A single phenylalanine lies among the largely charged and aliphatic side chains of a helical site on a methyl-accepting chemotaxis protein from a Euryarchaeota archaeon. An 88-residue minibinder is varied against this site. All structures and binding effects are computed, and none is measured.

Target sequence: MSSEQGAKVEPDQHLLTEEEREKILDRTHSLFVWAGHFVPEKEILDGIEVDLRNLVYILRTKKGITEEDREMAHALIRKLGERKRELEARLAHDQITLKLANDLFDEIGGIVKAINALHDVEFSDQLEVDKQAIMNRVKDERRWLHYLEKIKMATKL

Starting binder: MSKEEKRRELRRKLRKLLAKAVRNGESDEEIVKGVEEIAKEIGVNPELARMVAKAVLELAEERGIDLPYYIDYYTDLITEVVEELEEQ

Predicted structure:
């Protein structure tokens, strides 16, 4: 039997098992998935083929990021997230081959890489500001709870 | 576990938790409880983790930052604040 006959008309030979599905889905949520991928050259967003790598490159290397650029990055992150969830739904629910499941995983990984790259454009300064705001809120609450414990201890016999 | 291993495991489990929460439409209370449980599993102060998660979700809502589009933002914010406050 020749490889041409098997390659041309033979269906994918291995349907995704539930164990394989769960393993692949768990990998899509690992913080390392984006580290091993590149931003895809193209991606379909709202039915339109977008030159995603070029767009991300432009936004990341542009000097003097404007508010419009930040809004564009936010919109791109949102649309990429929608596309990612669409692919995850297929991976989670469809009866597919292991080959297609790995192809979906690779596309999801590339999308995650793009989203993380766009995060640096949109939220780089905001993340540090918000970290400090959260720390202050938690410290104030812990300080208040500490004083309440002191008051409670001082009123006991 | 080393401190660096705890940070890495916290981030990994939090990202997984938040992704699941988005898929399932989980409430803020369910997310906060999940963060506390992860903290217990890996030896991080669970009450601190709960307080941080709650504060992060409240701030993100005030700022209009929707969880489905910013999972890594939430993950990083919770992980980094918990780590810094535990050092104090």
């Amino acid at each position: 039997m020749s490889s041409e006959q098997g390659a041309k008309v033979e269906p994918d030979q291995h349907l995704l098992t539930e164990e394989e599905r769960e393993k692949i889905l768990d990998r899509t949520h690992s913080l390392f998935v984006w580290a091993g991928h590149f931003v895809p050259e193209k991606e379909i967003l709202d039915g339109i083929e977008v030159d995603l790598r070029n767009l991300v490159y432009i936004l990341r290397t542009k000097k003097g990021i404007t508010e419009e650029d930040r809004e564009m990055a936010h919109a791109l992150i949102r649309k990429l997230g929608e596309r990612k969830r669409e692919l995850e739904a297929r991976l989670a629910h469809d009866q597919i081959t292991l080959k297609l499941a790995n192809d979906l995983f690779d596309e999801i990984g590339g999308i995650v890489k793009a989203i993380n790259a766009l995060h640096d454009v949109e939220f780089s300064d905001q993340l540090e500001v918000d970290k400090q705001a959260i720390m202050n809120r938690v410290k104030d609450e812990r300080r208040w709870l500490h004083y309440l414990e002191k008051i409670k201890m001082a009123t006991k016999l | 576990m080393s401190k660096e291993e705890k940070r890495r495991e916290l981030r990994r489990k939090l990202r997984k938790l938040l992704a699941k929460a988005v898929r399932n439409g989980e409430s803020d209370e369910e997310i906060v409880k999940g963060v506390e449980e992860i903290a217990k599993e890996i030896g991080v102060n669970p009450e601190l983790a709960r307080m941080v998660a709650k504060a992060v979700l409240e701030l993100a809502e005030e700022r209009g930052i929707d969880l489905p589009y910013y999972i890594d933002y939430y993950t990083d914010l919770i992980t980094e604040v918990v780590e810094e406050l535990e050092e104090q």

Each round changes the parent, the best binder so far, which is replaced only when a variant improves on it.

## Round 1: positions 26 and 87

The changes are E to Y at position 26 and E to N at position 87, where neither glutamate steadily touches the target. Under this pair, predicted affinity holds about steady. The new residues also stay clear of the target, which probably explains the indifference.

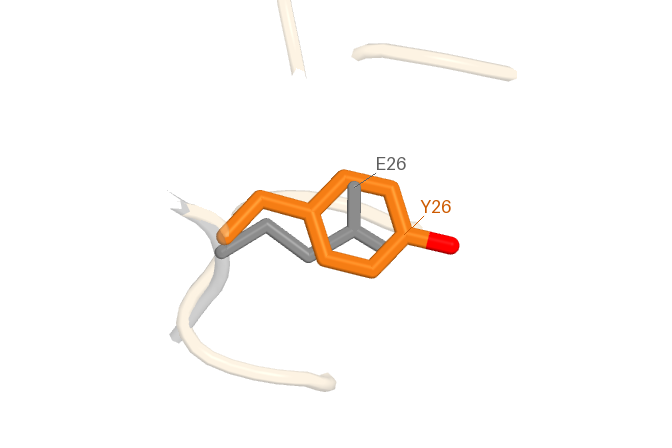
E to Y at position 26, with the parent overlaid and no target residue near enough to draw; close-ups show old side chains gray, new ones orange and target residues blue. Only one of the repeated predictions is pictured each time, with dashes for its possible hydrogen bonds; the text goes by what most predictions agree on, which may be fewer bonds.

## Round 2: positions 11 and 80

R to I at position 11, away from the interface, accompanies E to Q at position 80, whose glutamate pairs with target K131. Together they leave predicted binding essentially unchanged. Q80 still rests against K131, so the lost salt bridge seems dispensable.

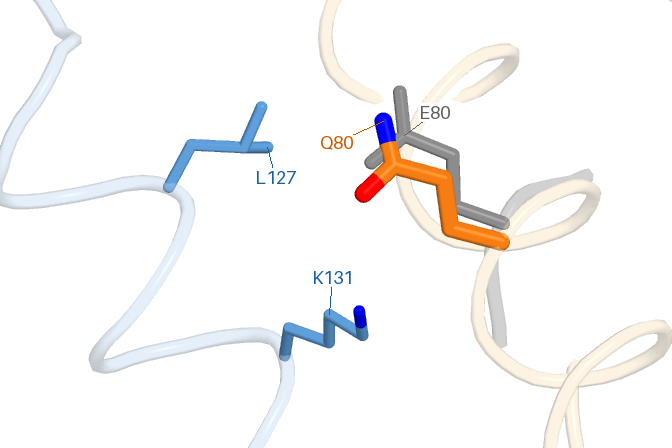
E to Q at position 80 near target L127 and K131, with the parent overlaid.

## Round 3: positions 18, 52, 55 and 65

This round combines L to A at position 18, V to T at 52, A to Y at 55 and I to H at 65. Binder L18 has no steady contact, while V52, A55 and I65 touch target V138, I134 and F123 respectively. I'd call the set a predicted winner, and it becomes the parent.

From helix 3, Y55 spans target I134, R137, V138 and E141, hydrogen-bonding to the last. T52 and H65 only graze the surface. The tyrosine's wider coverage is a plausible cause, though not an isolated one.

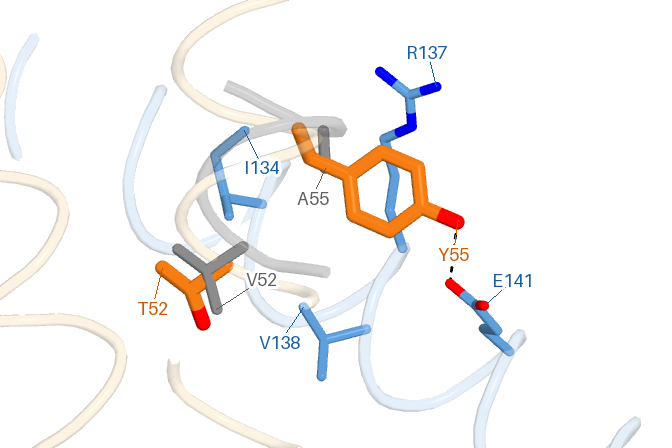
A to Y at position 55 and V to T at 52, beside target I134, R137, V138 and E141.

## Round 4: positions 58 and 72

E to Q at position 58 alters a salt-bridge partner of target R137, and D to G at position 72 removes a side chain that brushes target N116. Assuming the binder acquires both, the modelled complex will be about as stable as before. Q58 scarcely reaches R137 and G72 has no steady contact, suggesting that neither acid matters much in this parent.

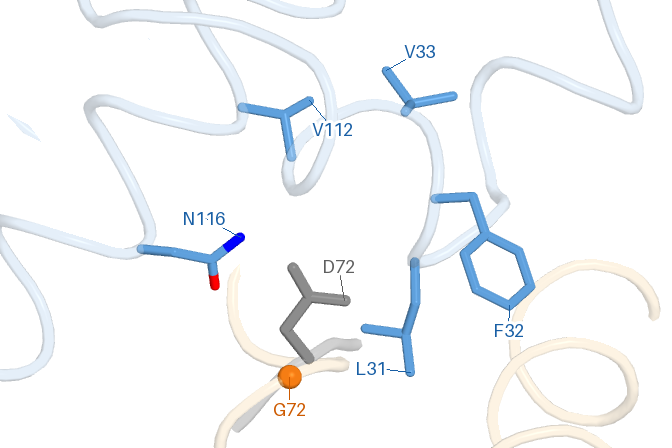
D to G at position 72 near target L31, F32, V33, V112 and N116.

## Round 5: positions 19 and 77

A to M at position 19, off the interface, comes with L to H at position 77, where leucine lies against target L127, D130 and K131. Under these changes, predicted affinity falls sharply. No reliable pose emerges. Polar histidine may suit the leucine's seat poorly, or methionine may disturb the binder's fold.

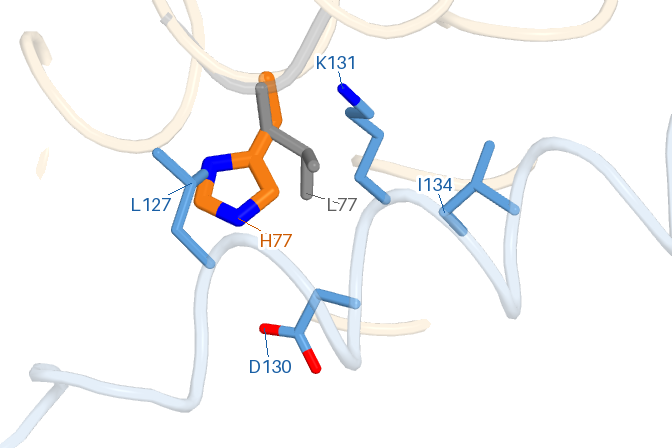
L to H at position 77, overlaid on the parent's pose beside target L127, D130, K131 and I134.

## Round 6: positions 69 and 73

Helix 4 receives Y to D at position 69 and Y to V at position 73. Y69 leans on target K84, while Y73 touches target F123 and hydrogen-bonds to D130 and the L127 backbone. The pair greatly strengthens predicted binding and is carried forward.

D69 forms a salt bridge with target R85, touches I77 and makes a backbone hydrogen bond to H119. V73 sits against target H119 and F123, and binder H65 and Y70 gain hydrogen bonds to target E122 and H74 respectively. Shedding two bulky rings may let the helix settle more favorably.

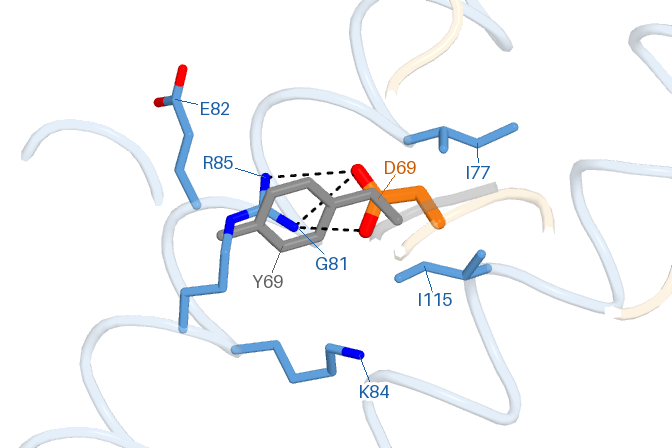
Y to D at position 69 among target I77, G81, E82, K84, R85 and I115.

## Round 7: positions 48 and 80

The changes are L to E at position 48 and E to D at position 80, which touch target R142 and K131 respectively. I'd call them neutral for predicted binding. E48 gains a salt bridge to R142, while D80 nearly loses K131. The bridge may only repay the cost of drawing a charge out of water.

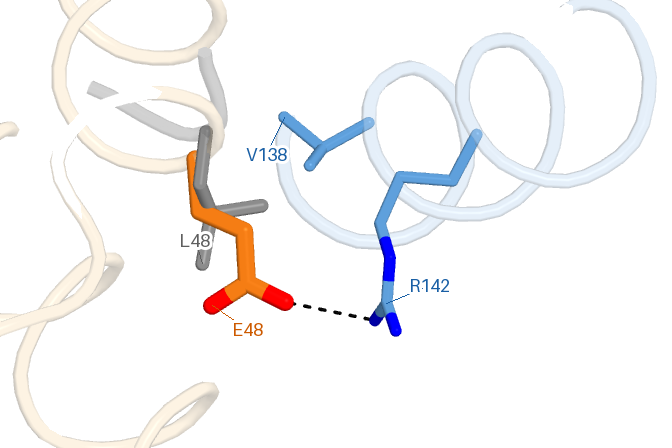
L to E at position 48 beside target V138 and R142.

## Round 8: positions 51, 55, 74 and 80

M to N at position 51 and Y to N at 55 join Y to W at 74 and E to F at 80. M51 and Y55 together cover the target from I134 to R142, Y74 grazes target F123, and E80 touches K131. Assuming the binder acquires all four, the complex is expected to be far less stable, with no dependable pose. Short, polar asparagines probably leave target V138 poorly covered, although the new rings could also interfere.

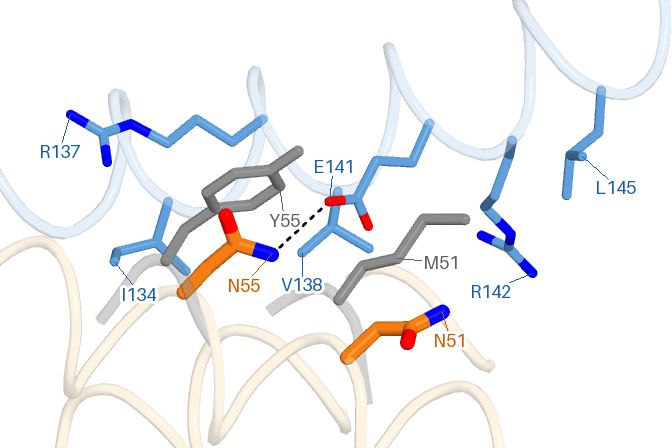
Y to N at position 55 and M to N at 51, with target I134, R137, V138, E141, R142 and L145.

## Round 9: positions 23 and 55

R to N at position 23 replaces a contact with target H29, and Y to F at position 55 removes the hydroxyl bonded to target E141. Under this pair, computed affinity drops steeply. F55 keeps the ring's packing without the hydrogen bond, and N23 no longer reaches H29. Either loss could be responsible.

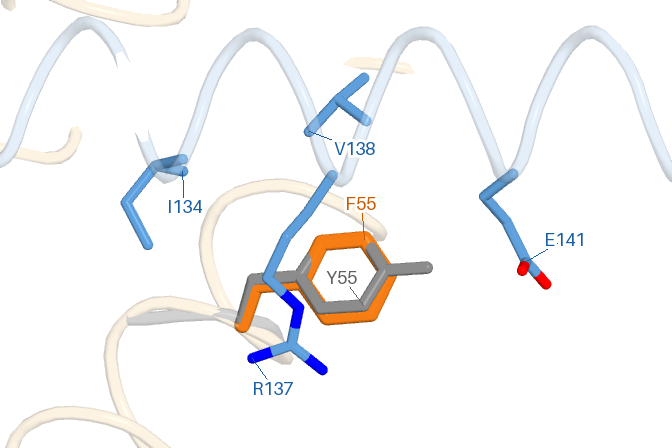
Y to F at position 55 against target I134, R137, V138 and E141, with the parent overlaid.

## Round 10: positions 48 and 68

L to F at position 48, against target R142, accompanies P to D at position 68, which skims target K84 and R85. These changes strengthen predicted binding and give the next parent. F48 stays on R142, and D68 forms salt bridges to both K84 and R85. Their attraction appears to outweigh repulsion from nearby target E88, though the phenylalanine may contribute.

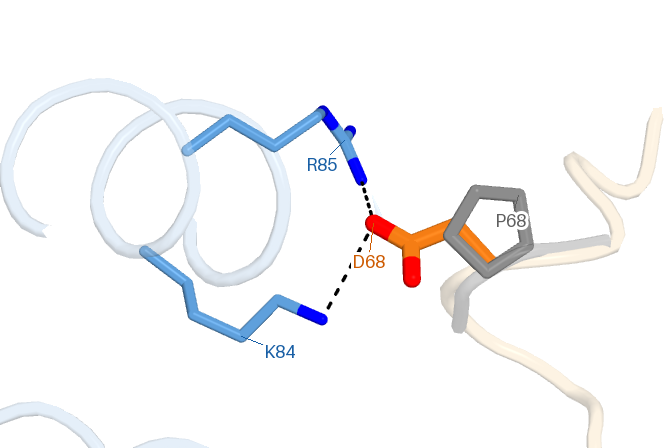
P to D at position 68 beside target K84 and R85.

## Round 11: positions 51 and 80

M to Q at position 51, against target V138, E141 and R142, comes with E to R at position 80, now marginal to target K131. I'd call the combination neutral in the model. Q51 keeps methionine's contacts, perhaps because it is similarly long, and R80 stays peripheral. Binder E47 loses its salt bridge to R142 without evident cost.

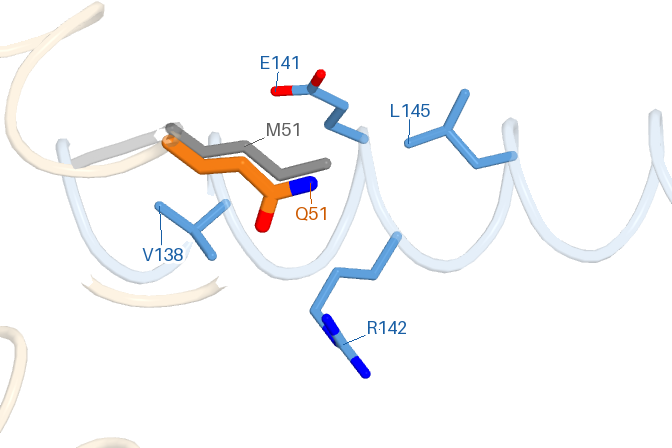
M to Q at position 51 beside target V138, E141, R142 and L145.

## Round 12: positions 69 and 84

D to Q at position 69 and E to D at position 84 alter the salt-bridge partners of target R85 and K131 respectively. Assuming the binder acquires them, the predicted complex will be less stable. D84 preserves its contacts, whereas Q69 packs against target I77, G81 and I115 without bridging to R85. The missing charge is a likely cause, although binder D72 also loses a hydrogen bond to target W34.

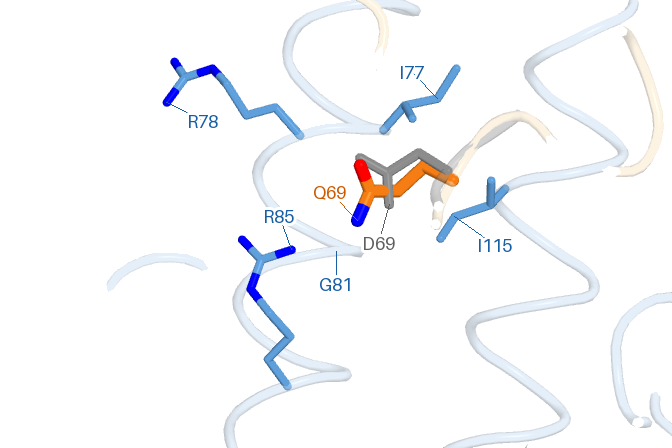
D to Q at position 69 among target I77, R78, G81, R85 and I115.

## Round 13: positions 47 and 69

E to Y at position 47 and D to E at position 69 replace acids paired with target R142 and R85 respectively. Under these changes, predicted affinity goes down. Y47 trades its bridge for packing on target R142 and L145, while E69 keeps the bridge to R85. Charge alone may not suffice at 69, with aspartate's shorter reach fitting better, but the tyrosine could also be the cause.

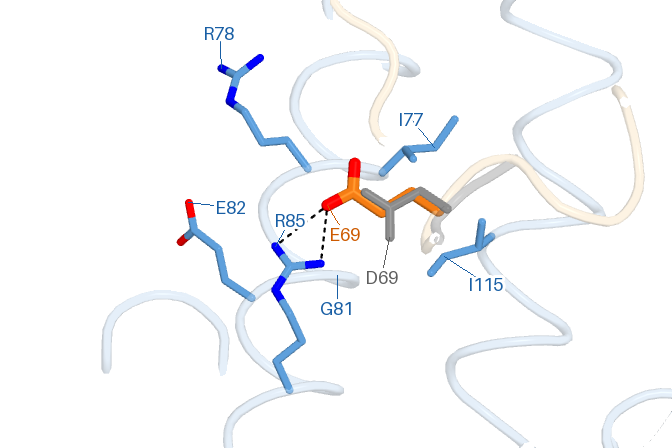
D to E at position 69 among target I77, R78, G81, E82, R85 and I115.

## Round 14: positions 28, 48, 69 and 73

D to N at position 28, off the interface, joins three reversions: F to L at 48, D to Y at 69 and V to Y at 73. F48 touches target R142, D69 pairs with R85, and V73 meets H119 and F123. The set greatly weakens predicted binding. Y69 hydrogen-bonds to R85 in place of the salt bridge, and Y73 returns to target L127 and D130. Bonds to target E122 and W34 vanish, again suggesting that bulk here shifts helix 4.

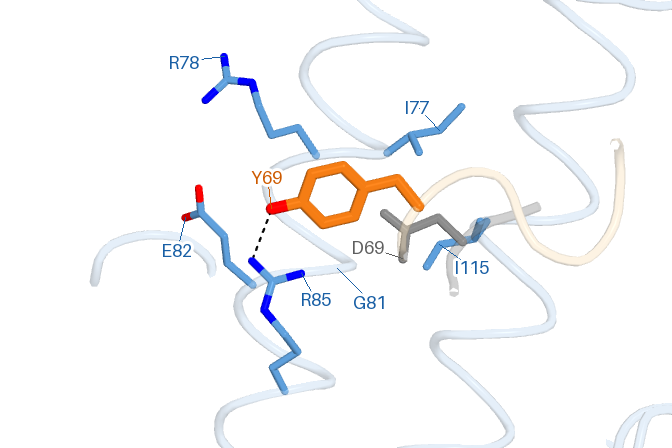
D to Y at position 69 among target I77, R78, G81, E82, R85 and I115.

## Round 15: positions 58, 64, 69 and 74

The changes are E to K at position 58, G to V at 64, D to F at 69 and Y to F at 74. E58 and D69 pair with target R137 and R85, loop residue G64 grazes target H74, and Y74 rests on F123. I'd call this a heavy loser for predicted binding, and its pose is uncertain. Lysine could repel R137, valine could strain the loop, and phenylalanine at 69 cannot pair with R85.

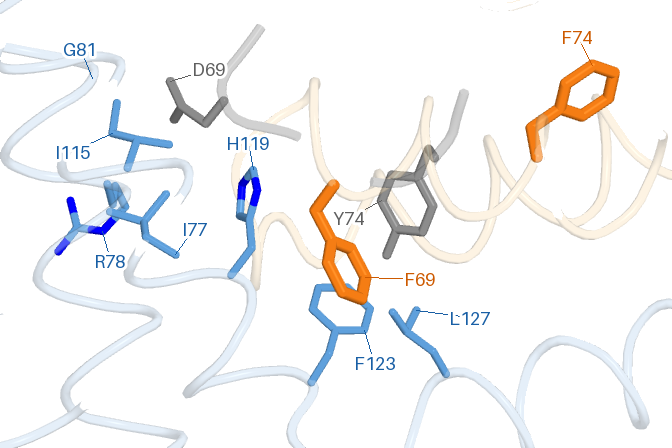
D to F at position 69 and Y to F at 74, overlaid on the parent's pose with target I77, R78, G81, I115, H119, F123 and L127.

## What the predictions favor

The best design comes from round 10 and includes the changes of rounds 3 and 6. It is predicted to bind far better than the starting binder, through a confidently modelled interface.

Final binder: MSKEEKRRELRRKLRKLAAKAVRNGESDEEIVKGVEEIAKEIGVNPEFARMTAKYVLELAEERGHDLDDYIDVYTDLITEVVEELEEQ

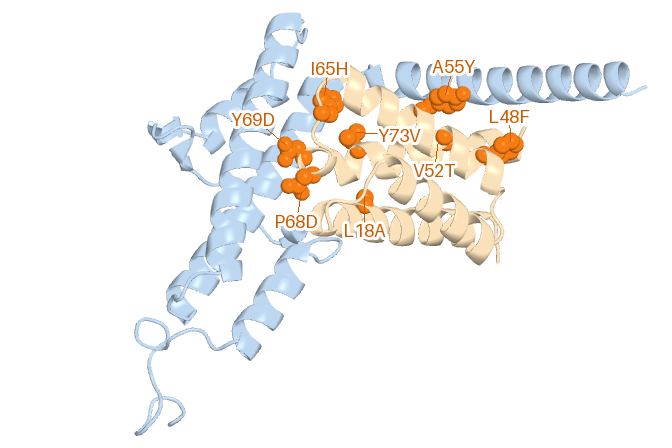
The final complex, with the target pale blue, the binder pale orange and side chains that differ from the start as orange spheres.

Since changes were made in groups, individual preferences remain inferences. On binder helix 4, the predictions favor aspartates at 68 and 69 facing target K84 and R85, and a compact valine at 73 against H119 and F123. Binder Y70 adds packing and hydrogen bonds there, while L77, V81 and L85 lay nonpolar side chains along the target from K131 to K139. On helix 3, they favor tyrosine at 55, covering target I134 and V138 and bonding to E141, beside a long side chain at 51. Positions 48 and 80 tolerate varied chemistry.

The predictions argue against bulky rings at 69 and 73 and, more tentatively, against longer replacements for D69, histidine at 77, and losing the ring or hydroxyl of Y55 or the arginine at 23.